Mutations in a 65-residue minibinder against a helix-turn-helix protein, worked through step by step

The target is a sigma factor-like helix-turn-helix DNA-binding protein from Neglectibacter timonensis, possibly a single domain of it.

Target sequence: MTEENRRPHREEKTGQRTPKEFLAKYRDLGQSIDAKNQQILELRTQAVRLGSSNFGSRVQHTRNDRMSRAVAEIIDLMGEIEVEVLRRKTAMQEIERAIEQVEDGVQREVLRWRYLTNLNMEEIAGKMGYSRMQVSRIHGRALEAIRSMLEQKSGEETEKAEISGKGREE
Starting binder sequence: MSRRERLARIPRLYRRLFRAYRRYVRRRRRASPEDLDEDGAVADLIEALEGPREIAEELLEVIRE

This is the structural model for those sequences.
Amino acid sequence: MTEENRRPHREEKTGQRTPKEFLAKYRDLGQSIDAKNQQILELRTQAVRLGSSNFGSRVQHTRNDRMSRAVAEIIDLMGEIEVEVLRRKTAMQEIERAIEQVEDGVQREVLRWRYLTNLNMEEIAGKMGYSRMQVSRIHGRALEAIRSMLEQKSGEETEKAEISGKGREE
Amino acid sequence: MSRRERLARIPRLYRRLFRAYRRYVRRRRRASPEDLDEDGAVADLIEALEGPREIAEELLEVIRE
Repeated sequence: MTEENRRPHREEKTGQRTPKEFLAKYRDLGQSIDAKNQQILELRTQAVRLGSSNFGSRVQHTRNDRMSRAVAEIIDLMGEIEVEVLRRKTAMQEIERAIEQVEDGVQREVLRWRYLTNLNMEEIAGKMGYSRMQVSRIHGRALEAIRSMLEQKSGEETEKAEISGKGREE
Repeated sequence: MSRRERLARIPRLYRRLFRAYRRYVRRRRRASPEDLDEDGAVADLIEALEGPREIAEELLEVIRE
């Protein structure tokens, strides 16, 4: 296939191209936000040695320096979280719009469980009363439906703007 | 502000920061994909994070003065 020879490397991509990458953005942003929230809680511990610690007067200056660095990192993380919360909302809307265009209702349901609720195939099978293998097949067909939509839109956007200007992440 | 007044404010601002931050964390944990249909739910999360961020910025200024 000629397209295989011209796929850009990650560094050259302007946005999500595969169906999985497109659909996973909501989940991935959620995981990123959760990791940053965990980092903030860890920095809280660094900033507060121990509530009942032995406070000698000389130790106070070192504690303030440590606290200053931790608070600065917390501010940066909070700013990143705010951006990612907004990006996650945009990703959800784009993903929901794409899922709604999939004609097969069972395929839509699998996509919602997998990418918006973040269930794995075994959990989806339990929710829907299918085997794991059936869910995997339905998922594969659902991804092909999404691929067709993305290839159609990518062709139009490539003609207008090659550089990442538009897209869900901006 | 005197150095003594500044040093007295630091523990108070620190406690306020994480009290406010815990409220944000609780709201985030309650949000579900179905509840995020509405722009209001996302806006509420962002507003809930703005408070602790402002307190953290004030705290950093006090520490560095």

Structures and outcomes alike were computed with a structural model, so read every effect below as likely but unverified.

The first step paired Y21I with R53H, and the variant ranked far lower than the template in silico, so the template stayed. Binder Y21, on helix 1, had hydrogen-bonded to target N37 while resting against I40, L41 and M78. Binder R53, on helix 3, had formed a salt bridge with target E82. The variant could no longer be placed reliably on the target, so its new contacts can't be read. A likely factor is that isoleucine has neither a polar group for N37 nor an aromatic ring, but the step doesn't separate that from the change at R53.

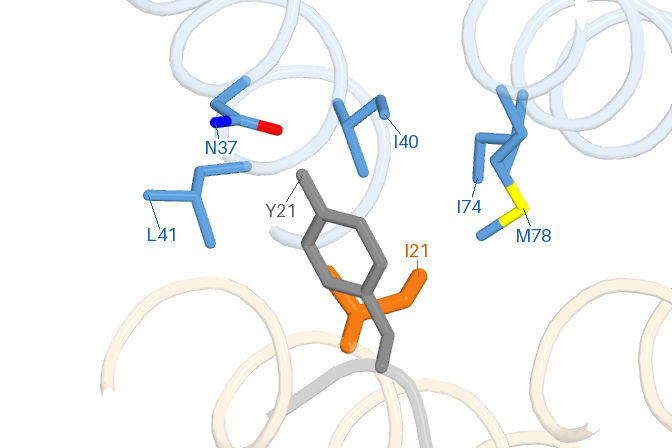
Y21I on the binder, with the old side chain in gray, the new one in orange and target residues N37, I40, L41, I74 and M78 in blue. Throughout, dashed lines are the polar contacts of just the one model drawn; some don't hold up in repeat predictions, and the text doesn't count them.

Next, still on the starting design, came L36Q on helix 2 and I63M on helix 3. This variant ranked level with the template and was not carried forward. L36 had only brushed target Y26, R88 and M92, and Q36 gained a hydrogen bond to R88. I63 had sat against target M67 and S68; M63 kept both contacts and added a hydrogen bond from its backbone to N64. Methionine is also hydrophobic, which probably explains why it could stand in for isoleucine here. The added hydrogen bonds brought no predicted gain.

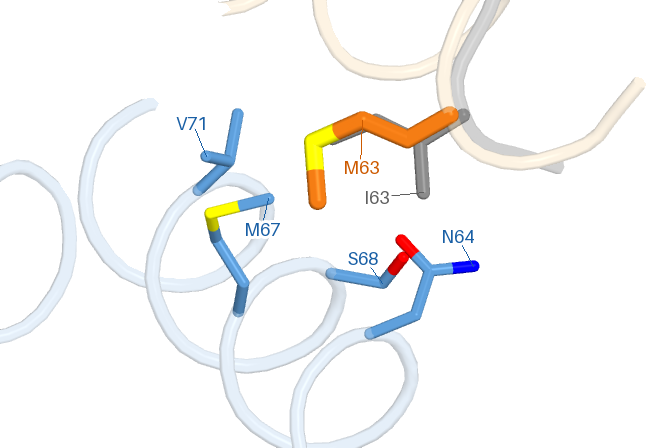
I63M on the binder, with target residues N64, M67, S68 and V71.

The following step made four mutations: D39E in the loop before helix 3, and A56L, I63H and R64L on helix 3. It underperformed by a wide margin in silico, and the template was kept. In the template, D39 made a salt bridge with target K89, A56 packed on I75, I63 covered M67 and S68, and R64 hydrogen-bonded to S68. The model gave no trustworthy placement for the variant, so none of the four can be blamed individually. One plausible contributor is I63H, which put a more polar side chain where a hydrophobic one had met M67.

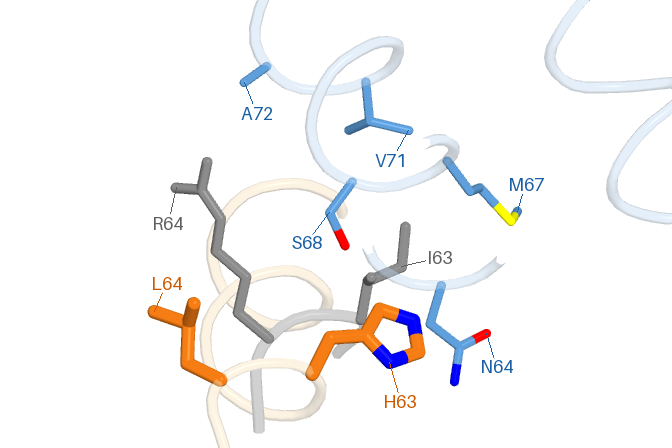
I63H and R64L on the binder, with target residues N64, M67, S68, V71 and A72.

L36W and R53K were then tried together, and the pair ranked lower than the template, which stayed in place. W36 settled on target M92, and K53 kept the salt bridge with E82 while also touching M78. Both local changes look sound, yet the binder shifted on the target. I10 lost M67, and Y14 lost its hydrogen bond to the backbone of R44 and its contact with A47. In exchange, L7 reached G51 and M67, and P11 reached V48. The lower rank may reflect that shift, though the contacts don't show which mutation caused it.

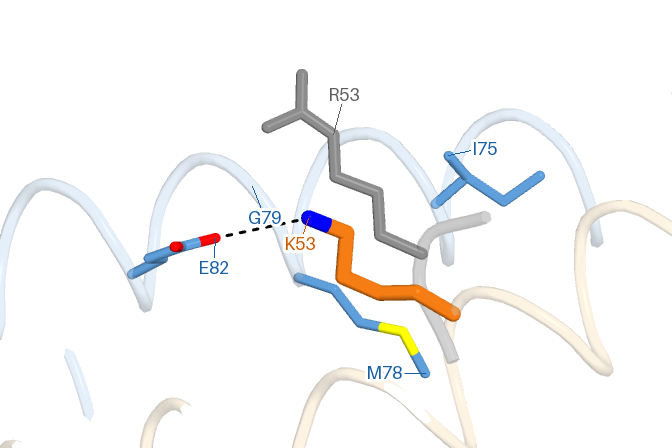
R53K on the binder, with target residues I75, M78, G79 and E82.

Another four-part step combined Y14I on helix 1 with I46Y, E50Q and P52N on helix 3. It ranked far lower, and the template did not change. Y14 had hydrogen-bonded to the backbone of target R44 and packed on A47, V48 and M67. I46 had packed on V85 and L86, P52 on M78, and E50 had only a marginal contact with E82. The predicted complex was too uncertain to show what replaced them. Placing the bulkier, more polar tyrosine at 46, against two hydrophobic target residues, may have hurt, but the four effects can't be separated.

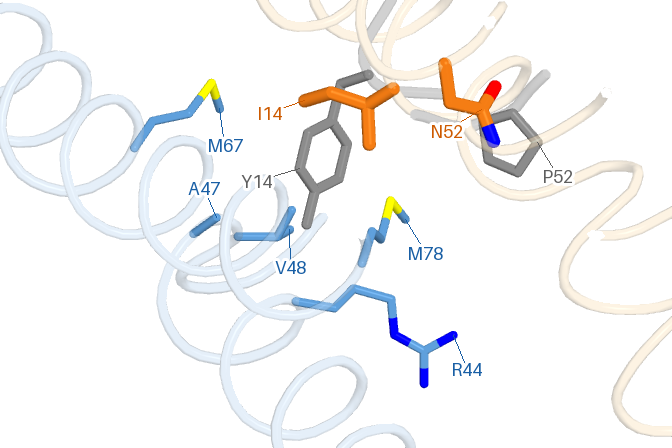
Y14I and P52N, with the variant laid onto the earlier design's pose, near target residues R44, A47, V48, M67 and M78.

L49V and L60R, both on helix 3, came next. The variant ranked far lower than the template and was dropped. L49 had packed on target I81 and E82, and L60 had covered S68, V71, A72 and I75. Again there was no dependable pose to inspect. The likelier problem is L60R, since it set a charged side chain against a largely hydrophobic patch, although L49V also removed some bulk.

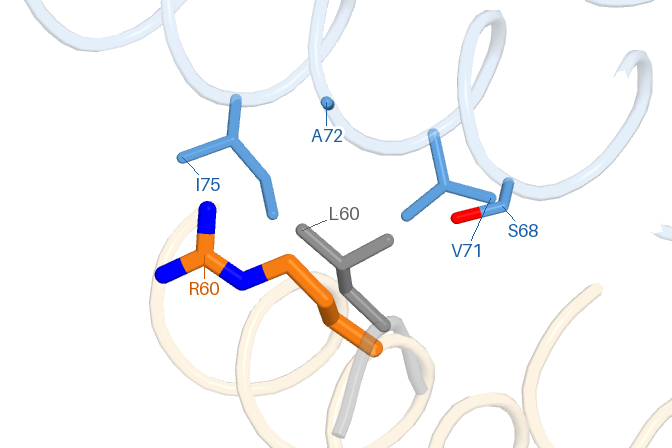
L60R on the binder, with target residues S68, V71, A72 and I75.

The next step joined R53V to A56F, neighbours on helix 3. It fell far below the template in the predicted ranking, so nothing was carried forward. Valine can't form the salt bridge that R53 had made with target E82, and phenylalanine is much larger than the alanine that had sat on I75. Either could have contributed to the loss of a reliable pose; the step can't say which mattered more.

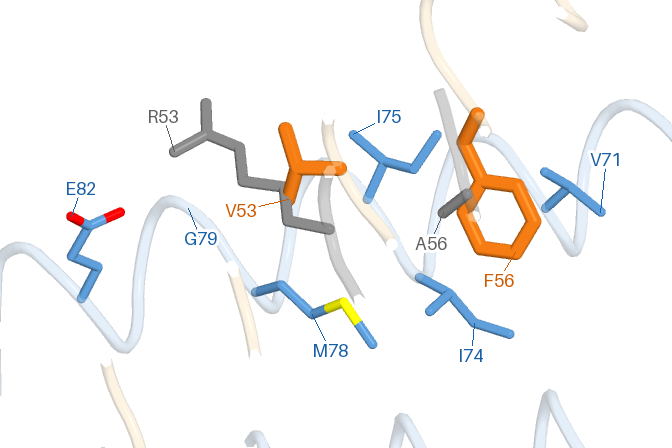
A56F and R53V on the binder, with target residues V71, I74, I75, M78, G79 and E82.

L7Q on helix 1 and E57K on helix 3 were made together, and this variant outperformed the template in silico, becoming the new template. L7 had no steady contact with the target, and Q7 only grazed Q60. E57 had packed on target I75, and K57 did the same. Binder E50 now lay near target E82, a pairing of like charges that shouldn't help. The listed contacts therefore don't explain the gain, and credit can't be divided between the two mutations.

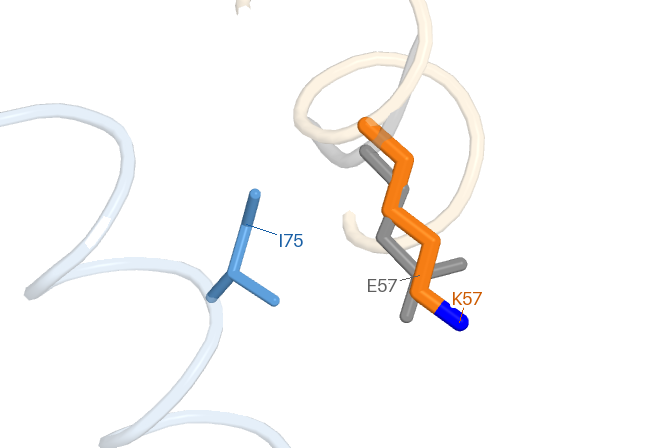
E57K on the binder, with target residue I75.

On this new template, Y24L on helix 1 was combined with A56V on helix 3. The result ranked far lower, and the template stayed. Y24 had been at the edge of contact with target I33, N37 and I81, while A56 still packed on I75. No confident placement survived. Leucine lacks tyrosine's polar group, and valine is bulkier than alanine, so either change could have been costly.

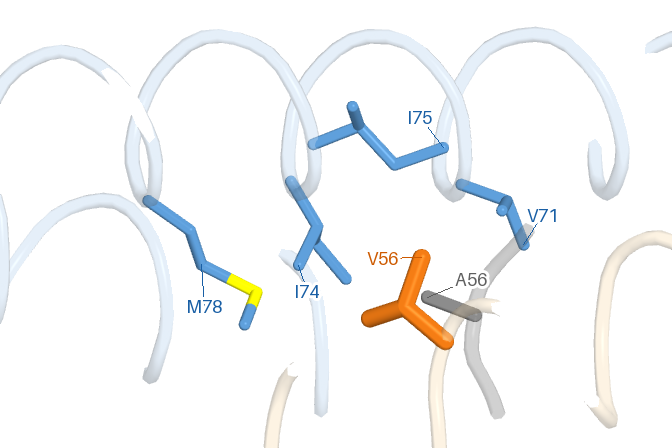
A56V on the binder, with target residues V71, I74, I75 and M78.

Y14I returned, this time with E34A on helix 2. The variant ranked about even with the template, which was retained. I14 kept only V48 of the earlier contacts, losing the hydrogen bond to the backbone of R44 and the packing on A47 and M67. Residue 34 had no steady target contact before or after. Binder R28 also lost a hydrogen bond to the backbone of target G30. The level result suggests that tyrosine's polar group at 14 is not essential, with the caveat that E34A could have masked a small cost.

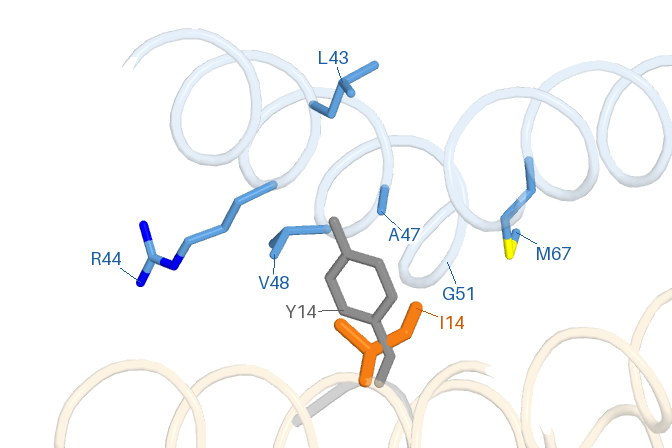
Y14I on the binder, with target residues L43, R44, A47, V48, G51 and M67.

L36F and R64H were the next pair, and they ranked lower than the template, which remained unchanged. F36 packed on target M92, where L36 had made only glancing contacts with Y26, R88, K89 and M92. H64 preserved the hydrogen bond to S68. Elsewhere, binder D37 lost its packing on M92, perhaps because the larger ring next door took up that space. That is a modest loss, and it may not account for the whole drop.

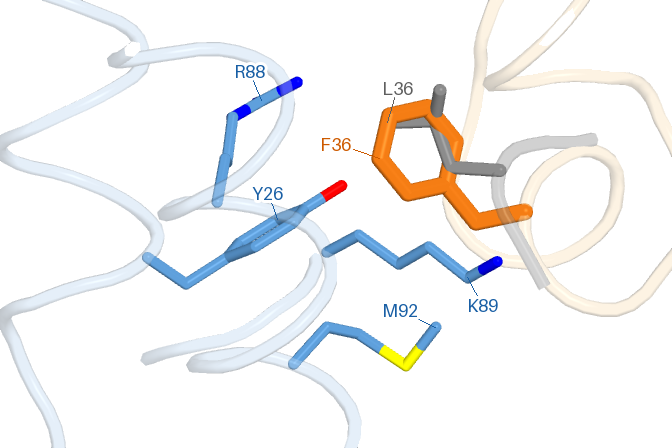
L36F on the binder, with target residues Y26, R88, K89 and M92.

A broader step brought together Y24I, V42Y, A56V and I63S. It ranked far lower, and the template held. V42, on helix 3, had packed on target K89; Y24 had lain near I33, N37 and I81; A56 had packed on I75; and I63 had covered M67 and S68. The pose was again unreliable. I63S stands out as a probable cost, because a small polar serine can't replace isoleucine's hydrophobic surface, but the other three mutations remain under suspicion too.

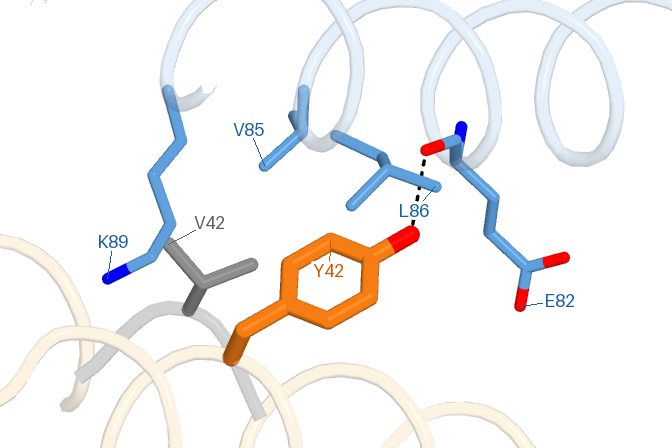
V42Y on the binder, with target residues E82, V85, L86 and K89.

Y14M and Y21F, both on helix 1, were then introduced. They ranked higher than the template and were carried forward. M14 kept A47 and M67 but gave up V48 and the hydrogen bond to the backbone of R44. F21 gave up the hydrogen bond to target N37, yet packed on N37, I40, L41 and M78. Nearby, F18 gained I40, and Y24 and V25 both gained N37. A reasonable inference is that the aromatic ring at 21 matters more than its hydroxyl, although Y14M may share the credit.

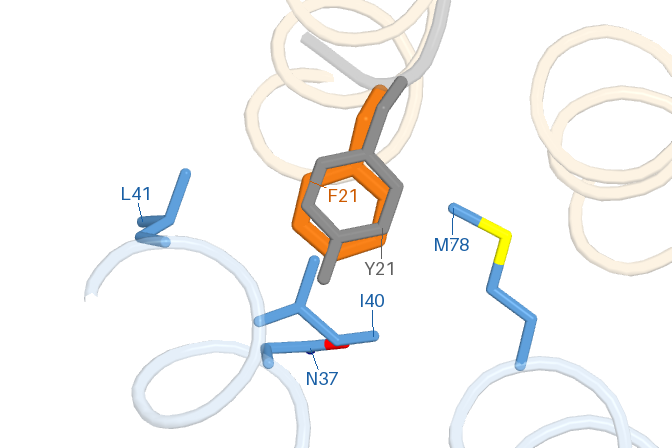
Y21F on the binder, with target residues N37, I40, L41 and M78.

Four mutations followed on that template: V25L on helix 1, L36W and D37G on helix 2, and E65Q at the binder's end. The variant outperformed the template and replaced it. L25 kept N37 and added L41. W36 packed on target Y26, V85, R88 and M92, where L36 had merely neared R88. G37 lost D37's salt bridge with R88 and its contacts with Y26 and M92, but its backbone hydrogen-bonded to Q93. D39 also gained a hydrogen bond to Q93, L45 reached V85, and R53 hydrogen-bonded to the backbone of I75. On the debit side, M14 lost M67, and R28 lost I33 and the backbone of G30. Residue 65 touched nothing steadily. The wider hydrophobic contact of W36 is a likely contributor, but no step isolated it.

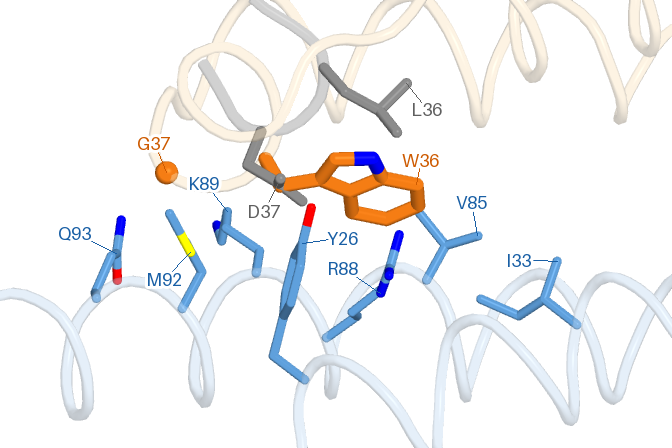
D37G and L36W on the binder, with target residues Y26, I33, V85, R88, K89, M92 and Q93.

R28L on helix 1 and P52A on helix 3 were tested on this newer template. The variant ranked level with it and was not adopted. R28 had made a salt bridge with target D34 while lying near the like-charged R88; L28 only skirted I33, D34 and N37. A52 packed on M78, which P52 had barely met. L49 and E50 picked up E82, while L45 lost V85. Losing the attraction to D34 may have been offset by removing the repulsion from R88, or by the gains on helix 3.

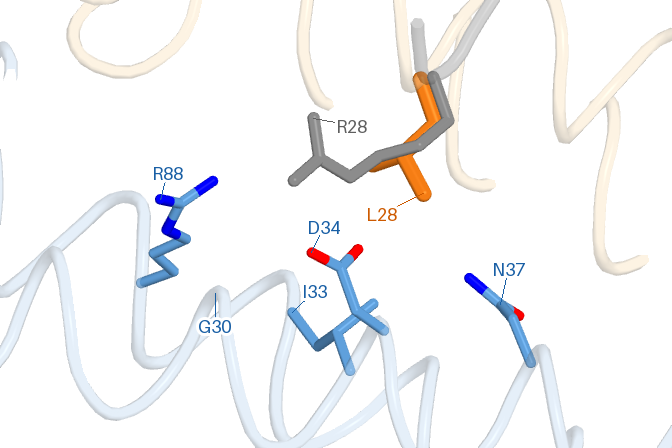
R28L on the binder, with target residues G30, I33, D34, N37 and R88.

L49R and K57S, both on helix 3, made up the next step. It ranked far lower, so the template stood. L49 had packed on target M78 and I81, and K57 on I75. The variant had no dependable pose. Arginine's charge is a poor match for the hydrophobic pair M78 and I81, which is the likelier reason, though K57S also cut away side chain beside I75.

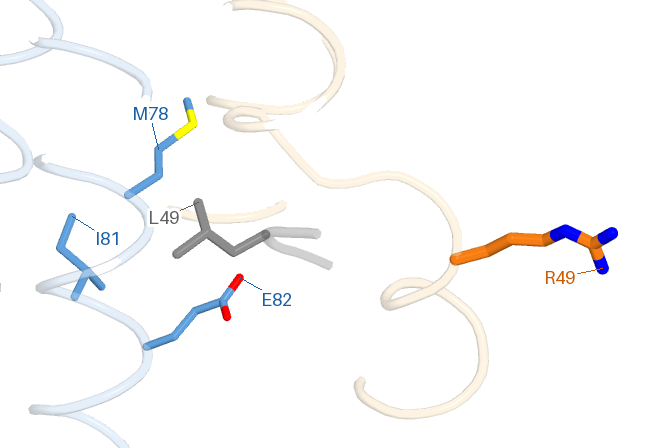
L49R, with the variant laid onto the earlier design's pose, near target residues M78, I81 and E82.

The best design overall was the one carrying L7Q, Y14M, Y21F, V25L, L36W, D37G, E57K and E65Q. It ranked far higher than the starting design, with a confidently predicted interface.

Final binder sequence: MSRRERQARIPRLMRRLFRAFRRYLRRRRRASPEDWGEDGAVADLIEALEGPREIAKELLEVIRQ

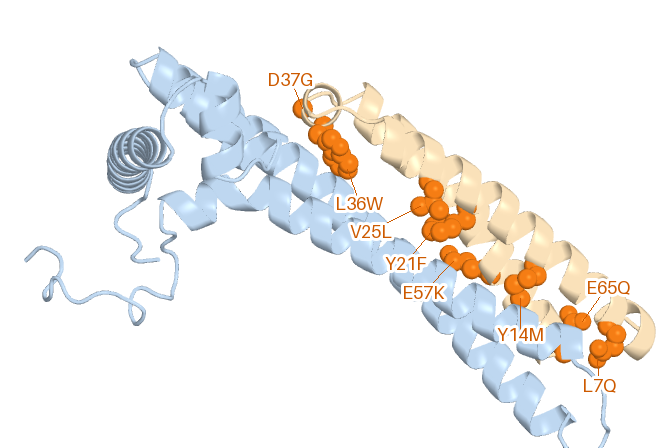
The whole final complex, with the target in pale blue, the binder in pale orange and the side chains that differ from the start as orange spheres.

For this target, the predictions favor a binder with a hydrophobic face on helices 1 and 3. At binder position 21, an aromatic side chain suits target I40, L41 and M78, and phenylalanine served at least as well as tyrosine in the steps tried. Position 14 looks flexible, since isoleucine was tolerated in one pairing and methionine appeared in a better-ranked design. On helix 3, keep L49 and L60 hydrophobic against target M78, I81, V71, A72 and I75, and avoid charge there. Position 63 accepted methionine, while histidine and serine appeared only in steps that fell far behind.

Keep A56 small beside target I75: every larger replacement came in a step that ranked far lower, though never alone. R53 is also best left as it is, since histidine, lysine and valine all came in lower-ranked steps, again with partners. Tryptophan at 36 can cover target Y26, V85, R88 and M92, but its value seems to depend on context, because it appeared in both a lower-ranked and a higher-ranked variant. D39 is worth keeping for its acidic contact with target K89, while R28 looks less critical than its salt bridge with D34 would suggest.